# Varying an antibody against an ANP32 family protein

The target belongs to the acidic leucine-rich nuclear phosphoprotein 32 (ANP32) family. The site is a patch of short helices and loops, where many acidic side chains lie beside a few hydrophobic ones.

Target sequence: MENKPMLRLSALISCLKVTELVLDNCKSSNGEIEGLNDSFKELEFLSMANVQLTSLAKLPTLSKLRKLELSDNIISGGLEVLAERCPNLTYLNLSGNKIKDLGTVEALQNLKNLKSLDLFNCEITNLEDYRDSIFDLLQQITYLDGFDQEDNEAPDSEDDDDEGKFLK

Starting antibody Fv: VH: QVQLVQSGAEVKKPGASVKVSCKASGYTFTDYYLHWVRQAPGQGLEWMGRILAIIGYTKYAPRLQDRVTMTRDTSTSTVYMELSSLRSEDTAVYYCARDGMTGSTGLAYWGQGTTVTVSS VL: DVVMTQSPLSLPVTLGQPASISCKSSQSSPSRFGPDPLNWFQQRPGQSPRRLIYEASNRASGVPDRFSGSGSGTDFTLKISRVEAEDVGVYYCMQKFGKLYTFGQGTRLEIK

Here is the predicted structure of the unmutated complex.
Amino acid sequence: MENKPMLRLSALISCLKVTELVLDNCKSSNGEIEGLNDSFKELEFLSMANVQLTSLAKLPTLSKLRKLELSDNIISGGLEVLAERCPNLTYLNLSGNKIKDLGTVEALQNLKNLKSLDLFNCEITNLEDYRDSIFDLLQQITYLDGFDQEDNEAPDSEDDDDEGKFLK
Amino acid sequence: QVQLVQSGAEVKKPGASVKVSCKASGYTFTDYYLHWVRQAPGQGLEWMGRILAIIGYTKYAPRLQDRVTMTRDTSTSTVYMELSSLRSEDTAVYYCARDGMTGSTGLAYWGQGTTVTVSS
Amino acid sequence: DVVMTQSPLSLPVTLGQPASISCKSSQSSPSRFGPDPLNWFQQRPGQSPRRLIYEASNRASGVPDRFSGSGSGTDFTLKISRVEAEDVGVYYCMQKFGKLYTFGQGTRLEIK
């Protein structure tokens, strides 16, 4: 539903030791990240699923971030920011966004530690030989949409049945 | 209206090289592989390899990998296939082809073919 | 190496009668992301190949409904319910195995 709390983190950010932050189903301001700043130096997991996000331009530097959940937003580009601001990402979920072509995803090549990528329910999955194309383009990843190149399922590291505020 | 238009016929001597071009139009060139398939006279189709246009990444048929090179020029939407150390058995029609419909792995679009004749 | 074996290699057919072409692979092409990646092509005399069937059973656009494909795993069949004069040519199956593509040796269809 549309009237969720704004993505304003001032009331939530009193501790520099926060390692996991879940902001799912909140409402973003103008499709942009607000209130999240560089003081979250220890953040290892960030989730902003279903927050009507259109732009990553205001993403702060999160040098320890390993896992980023951005599913079910309205992101169509600007992915180069991720390698600049979150260089140590190992897992990125862009499922249910507006990613449509290989040219947009090419920027993810610079995420040298990226192991797992989800693009399920994006237009890009309609490309002929989509899986081969992504693995050929992003040779650093092992898993795409939960499976490797030989159709082996990724190991589950966490149960993500919980909704809302926690890692999936 | 995907179109693949290939370069003209070639006559070569054994030991030479040939480079065939395939100009693509009617689609976003960088989103697809282009394939090369050849057919010797009276023989079946032989897949030679493919190239991913956005970065030039290639995979070749093992029988040909020592002699085939595929490249592309994204500014002209053109793919090239070069076959070196030509032998008489390389006499064939060479086709470029693109993968087809969403979710399929077929070669739906074919060029007109380029005849390469290797004779002493 | 994966081999695609077609039978028969030569298929004389009386006009208006059905025709059936078998394609067998030496191994299956495992995928959990969709149907079998088996294709059928028609090559009329003097022409480039034309795709007839993709994903084992789906007719390509513009292909008459007298053509049908079936099968799964390692065994596939192309059927023509009523052969017409324009169906003369060579028919190939093809399947993707990993990043490699393999054609069958072809079946030559002729009107007898």

Residues are numbered sequentially along each chain. All structures and binding outcomes here come from computation, not measurement. Each mutant is built on, and compared with, the best design so far, called the reference.

## Heavy-chain Lys103 and light-chain Pro96

This mutant has lysine in place of heavy-chain Gly103, which grazes target Asn126 and Glu128, and proline in place of light-chain Lys96, which forms salt bridges with target Asp129 and Asp132. The pair leaves the predicted hold far looser than the reference's, with no reliable pose. Proline cannot make those bridges, a plausible cause, though either mutation could contribute.

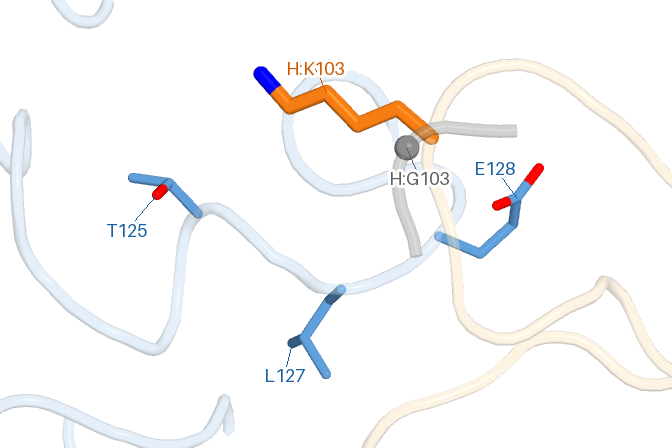
Lysine (orange) in place of heavy-chain Gly103 (gray), with target Thr125, Leu127 and Glu128 (blue). Each close-up shows one of several predicted models, with close polar atoms joined by dashes; only those that persist from model to model count as bonds in the text.

## Heavy-chain Leu32, Ser50 and Trp57

The heavy chain takes leucine in place of Tyr32, serine in place of Arg50 and tryptophan in place of Tyr57. Tyr32 brushes target Leu127, Arg50 pairs with target Asp129 and Asp132, and Tyr57 rests on target Asp136. Relative to the reference, these mutations make a much poorer predicted binder. Its placement is uncertain, but removing a positive charge from the same two aspartates is a likely cost.

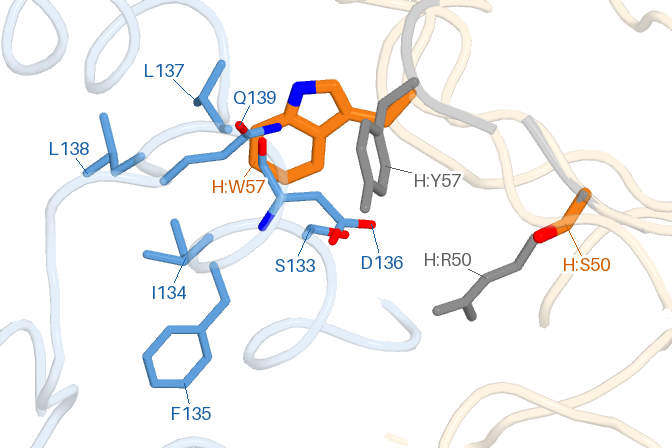
Tryptophan and serine in place of heavy-chain Tyr57 and Arg50, laid onto the reference's pose, with target Ser133 through Gln139.

## Heavy-chain Ser100 and light-chain Asn31

Serine goes in place of heavy-chain Gly100, and asparagine in place of light-chain Ser31. The old residues only skim target Glu128 and Asp151, respectively. The combination is predicted to be strongly detrimental to binding, and no dependable complex emerges. Such faint contacts do not explain the loss.

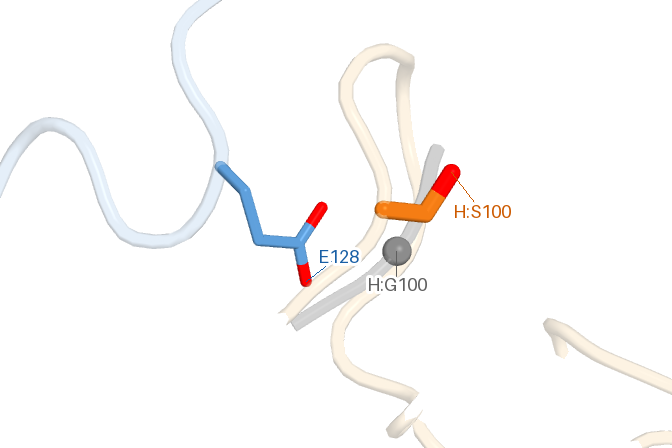
Serine in place of heavy-chain Gly100, with target Glu128.

## Light-chain Tyr32

Tyrosine stands in place of light-chain Arg32, which lies against target Phe147 and Asp151 and hydrogen-bonds with the latter. This mutant should bind far less avidly than the reference. Its contacts cannot be assigned, but a bulky, neutral ring may fit beside the aspartate less well than flexible, positive arginine.

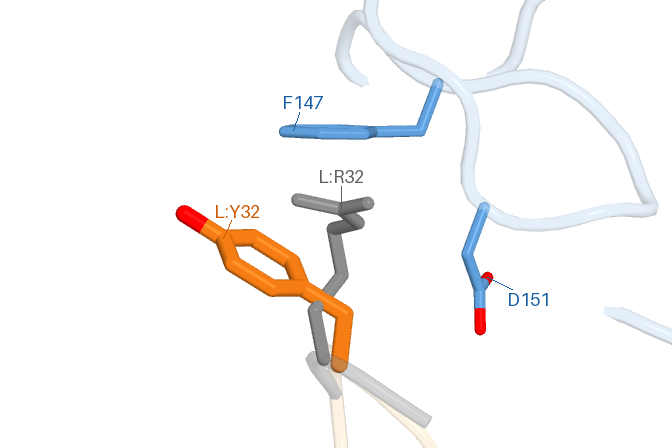
Tyrosine in place of light-chain Arg32, with target Phe147 and Asp151.

## Heavy-chain Trp57 and Glu101, light-chain Ala30

Here we have tryptophan in place of heavy-chain Tyr57, glutamate in place of heavy-chain Met101 and alanine in place of light-chain Pro30. Tyr57 leans on target Asp136, Met101 grazes target Glu128, and Pro30 has no consistent contact. My read of the prediction: probably a large loss in affinity. The pose is unresolved. Both mutants carrying Trp57 fare badly, which casts suspicion on the larger ring, but neither isolates it.

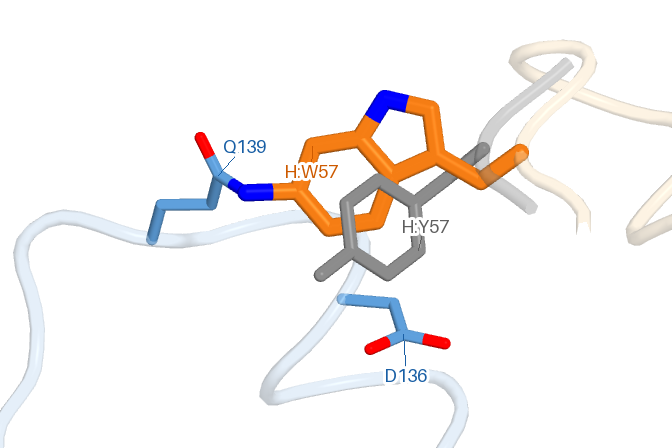
Tryptophan in place of heavy-chain Tyr57, with target Asp136 and Gln139.

## Light-chain His32 and Trp33

The light chain takes histidine in place of Arg32 and tryptophan in place of Phe33. Both old residues contact target Phe147 and Asp151, and Phe33 also meets target Arg131. The pair leaves the modelled hold about as it was, so the reference stays.

His32 rests on target Asp151 without arginine's hydrogen bonds, while Trp33 hydrogen-bonds to that aspartate and still covers target Arg131 and Phe147. Elsewhere, heavy-chain Tyr33 loses its bond to the target Asp132 backbone. The indole's new bond may offset these losses.

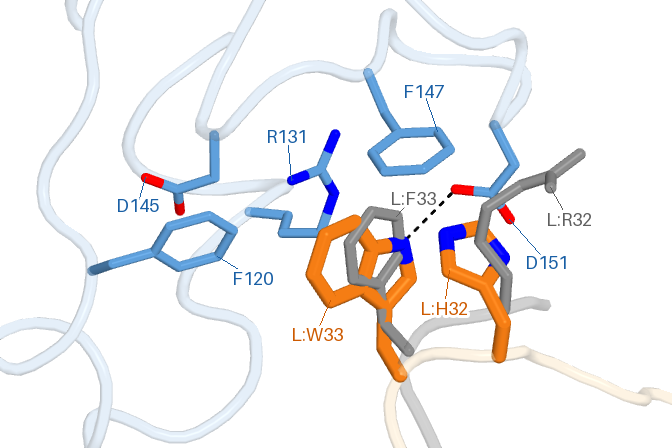
Histidine and tryptophan in place of light-chain Arg32 and Phe33, with target Arg131, Phe147 and Asp151.

## Heavy-chain Ile30, light-chain Tyr33 and Arg101

Isoleucine goes in place of heavy-chain Thr30, which brushes target Leu102. The light chain gets tyrosine in place of Phe33, which contacts target Arg131, Phe147 and Asp151, and arginine in place of Tyr101, which hydrogen-bonds to target Asp129. Together they make a far poorer predicted binder than the reference. Without a trustworthy pose the cause is unclear, but adding positive charge near an acid evidently guarantees nothing.

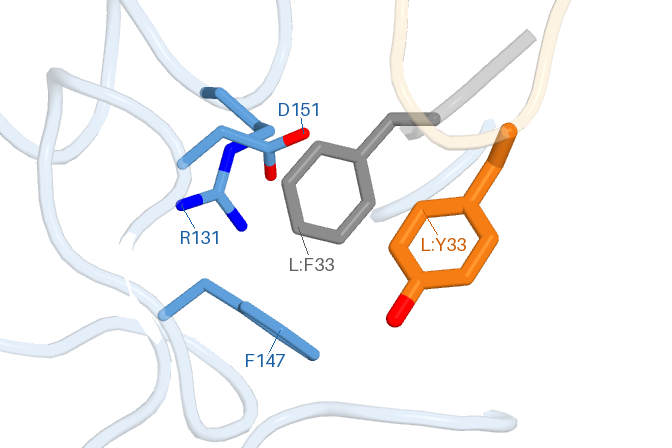
Tyrosine in place of light-chain Phe33, with target Arg131, Phe147 and Asp151.

## Heavy-chain Asn55

Asparagine stands in place of heavy-chain Ile55, which sits against target Leu137. The mutation is predicted to benefit binding, and this mutant becomes the reference.

Asn55 keeps the leucine contact and adds a hydrogen bond to the backbone of target Asp136, against which heavy-chain Leu52 now settles. A compact amide probably suits this spot because it reaches a polar backbone group without giving up packing.

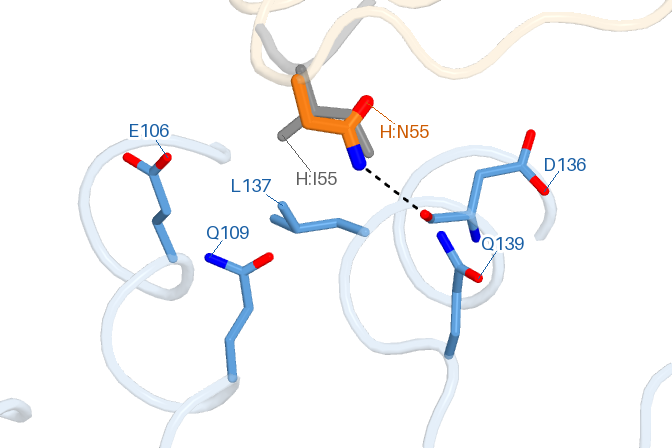
Asparagine in place of heavy-chain Ile55, with target Asp136 and Leu137.

## Heavy-chain Leu54 and light-chain Asp99

This mutant has leucine in place of heavy-chain Ile54, which nestles against target Leu102 and Glu106, and aspartate in place of light-chain Lys99, which forms a salt bridge with target Asp136. It should bind much less avidly than the reference, and it has no convincing pose. Turning attraction into repulsion is the likeliest reason, although leucine's different branching may also matter.

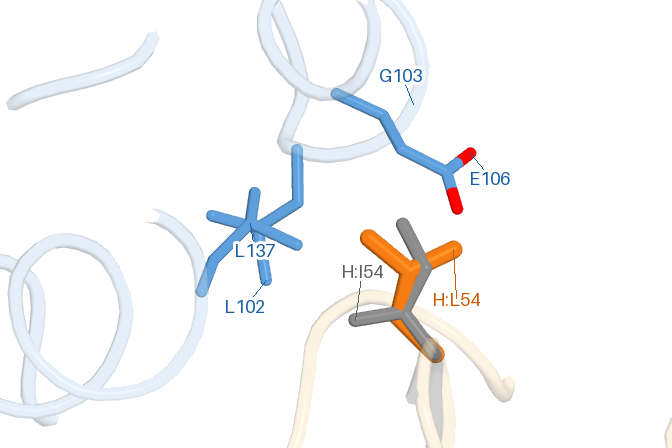
Leucine in place of heavy-chain Ile54, with target Leu102, Glu106 and Leu137.

## Heavy-chain Asp101 and Gly105

The third heavy-chain binding loop takes aspartate in place of Met101, which skims target Glu128, and glycine in place of Thr105, whose backbone hydrogen-bonds to that glutamate. I read the prediction as a probable gain in affinity, and both mutations join the reference.

Heavy-chain Asp101 only grazes target Asn126 and Glu128, Gly105 keeps the backbone bond, and heavy-chain Ile54 now reaches target Leu137. The loops may seat better, but the contacts do not clearly explain a gain that comes with extra negative charge.

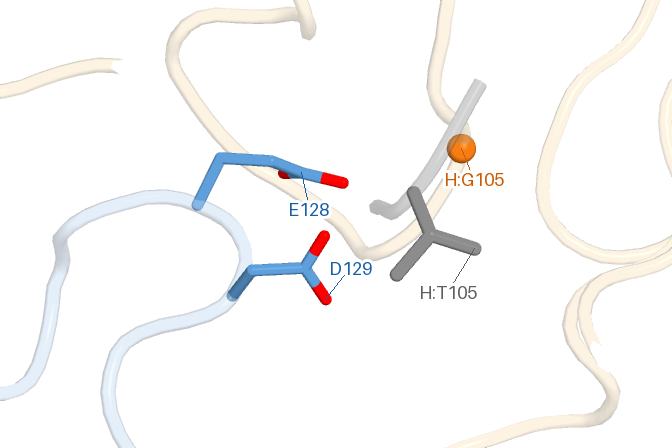
Glycine in place of heavy-chain Thr105, with target Glu128 and Asp129.

## Heavy-chain His55

Histidine goes in place of heavy-chain Asn55, which touches target Leu137 and bonds to the target Asp136 backbone. This leaves the predicted hold far looser than the reference's.

His55 still meets the leucine but hydrogen-bonds to target Gln109 instead, and heavy-chain Leu52 loses contact with target Asp136. Both features that arrived with asparagine disappear, suggesting that a hydrogen bond's partner and geometry matter more than its mere presence.

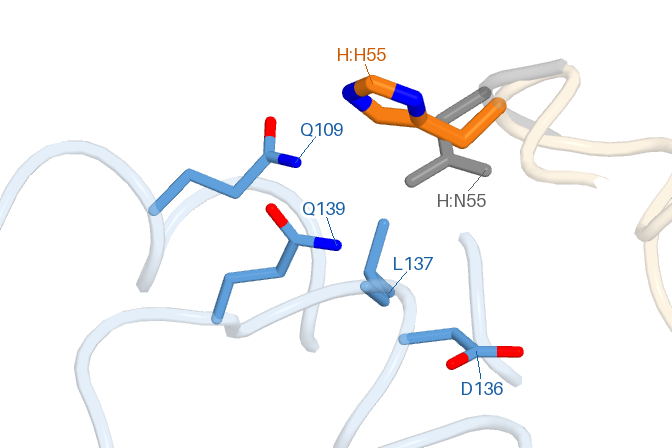
Histidine in place of heavy-chain Asn55, with target Gln109, Asp136 and Leu137.

## Heavy-chain Lys99 and Lys104, light-chain Lys33

Lysines stand in place of heavy-chain Asp99, heavy-chain Ser104 and light-chain Phe33. In the reference, Asp99 touches target Glu128 and lies near the like charge of target Asp129, Ser104 brushes target Glu128, and Phe33 rests on target Arg131 and Phe147. The mutations make a better predicted binder, and all three enter the reference.

Heavy-chain Lys99 forms salt bridges with target Glu128 and Asp129, while Lys104 remains peripheral and light-chain Lys33 makes no lasting contact. Heavy-chain Gly105 loses its bond to target Glu128, and light-chain Lys96 its bridge to target Asp129. Replacing repulsion with attraction plausibly outweighs those losses, though no lysine is tested alone.

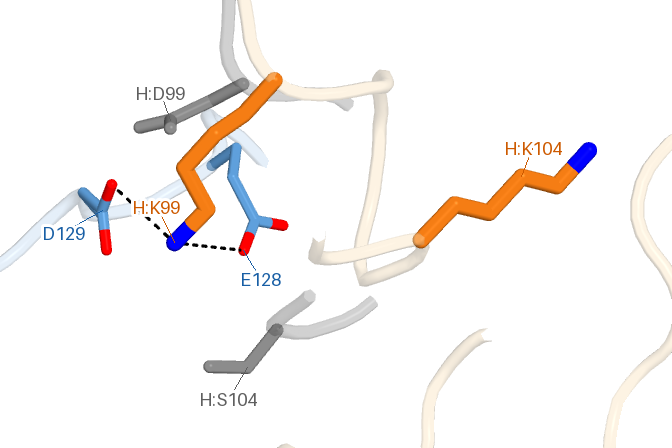
Lysines in place of heavy-chain Asp99 and Ser104, with target Glu128 and Asp129.

## Heavy-chain His54 and Phe55

The heavy chain takes histidine in place of Ile54 and phenylalanine in place of Asn55. Ile54 contacts target Leu102, Glu106 and Leu137, while Asn55 shares Leu137 and bonds to the target Asp136 backbone. The pair is predicted to be severely detrimental to binding, with no credible pose. Phenylalanine's side chain cannot supply that bond, and two rings may crowd the patch.

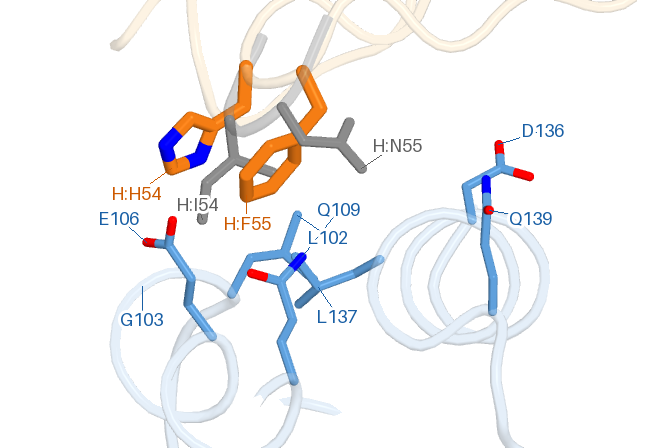
Histidine and phenylalanine in place of heavy-chain Ile54 and Asn55, with target Leu102, Glu106, Asp136 and Leu137.

## Heavy-chain Tyr52 and His100

Tyrosine goes in place of heavy-chain Leu52, which lies on target Ser133 and Asp136, and histidine in place of heavy-chain Gly100, which grazes target Glu128. This mutant should bind far less avidly than the reference. It cannot be placed reliably, but both mutations add bulk, so crowding is plausible. Both mutants lacking Gly100 fare badly, hinting that the loop needs glycine's size or flexibility.

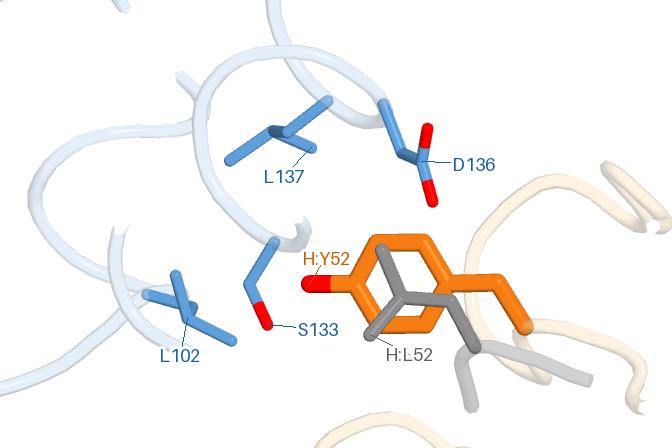
Tyrosine in place of heavy-chain Leu52, with target Ser133, Asp136 and Leu137.

## The resulting design

The best design overall carries heavy-chain Asn55, Lys99, Asp101, Lys104 and Gly105, plus light-chain Lys33. It is predicted to bind far better than the start.

Its sequence: VH: QVQLVQSGAEVKKPGASVKVSCKASGYTFTDYYLHWVRQAPGQGLEWMGRILAINGYTKYAPRLQDRVTMTRDTSTSTVYMELSSLRSEDTAVYYCARKGDTGKGGLAYWGQGTTVTVSS VL: DVVMTQSPLSLPVTLGQPASISCKSSQSSPSRKGPDPLNWFQQRPGQSPRRLIYEASNRASGVPDRFSGSGSGTDFTLKISRVEAEDVGVYYCMQKFGKLYTFGQGTRLEIK

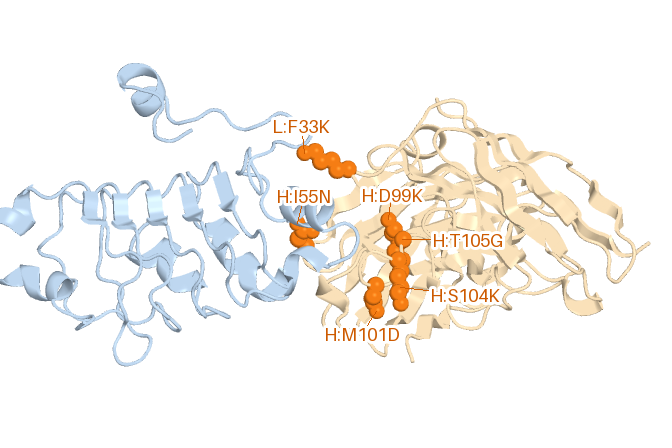
The whole final complex, with the target pale blue, the binder pale orange and side chains that differ from the start as orange spheres.

## What this target wants

The predictions favor positive side chains aimed directly at the target's acids: heavy-chain Lys99 at Glu128 and Asp129, heavy-chain Arg50 at Asp129 and Asp132, light-chain Lys96 at Asp132, and light-chain Lys99 at Asp136. Among them, heavy-chain Tyr33 adds packing and hydrogen bonds.

Near target Leu102, Asp136 and Leu137, they favor a heavy chain with aliphatic Leu52 and Ile54, aromatic Tyr57 and a small amide at position 55, the preference best supported by single mutations. Light-chain position 33 can do without a ring, whereas neighboring Arg32 is much preferred to tyrosine.

The predictions argue against removing or reversing the bridging charges, enlarging heavy-chain residues 52, 54, 55 or 57, and replacing heavy-chain Gly100, although most of these warnings rest on combined mutations.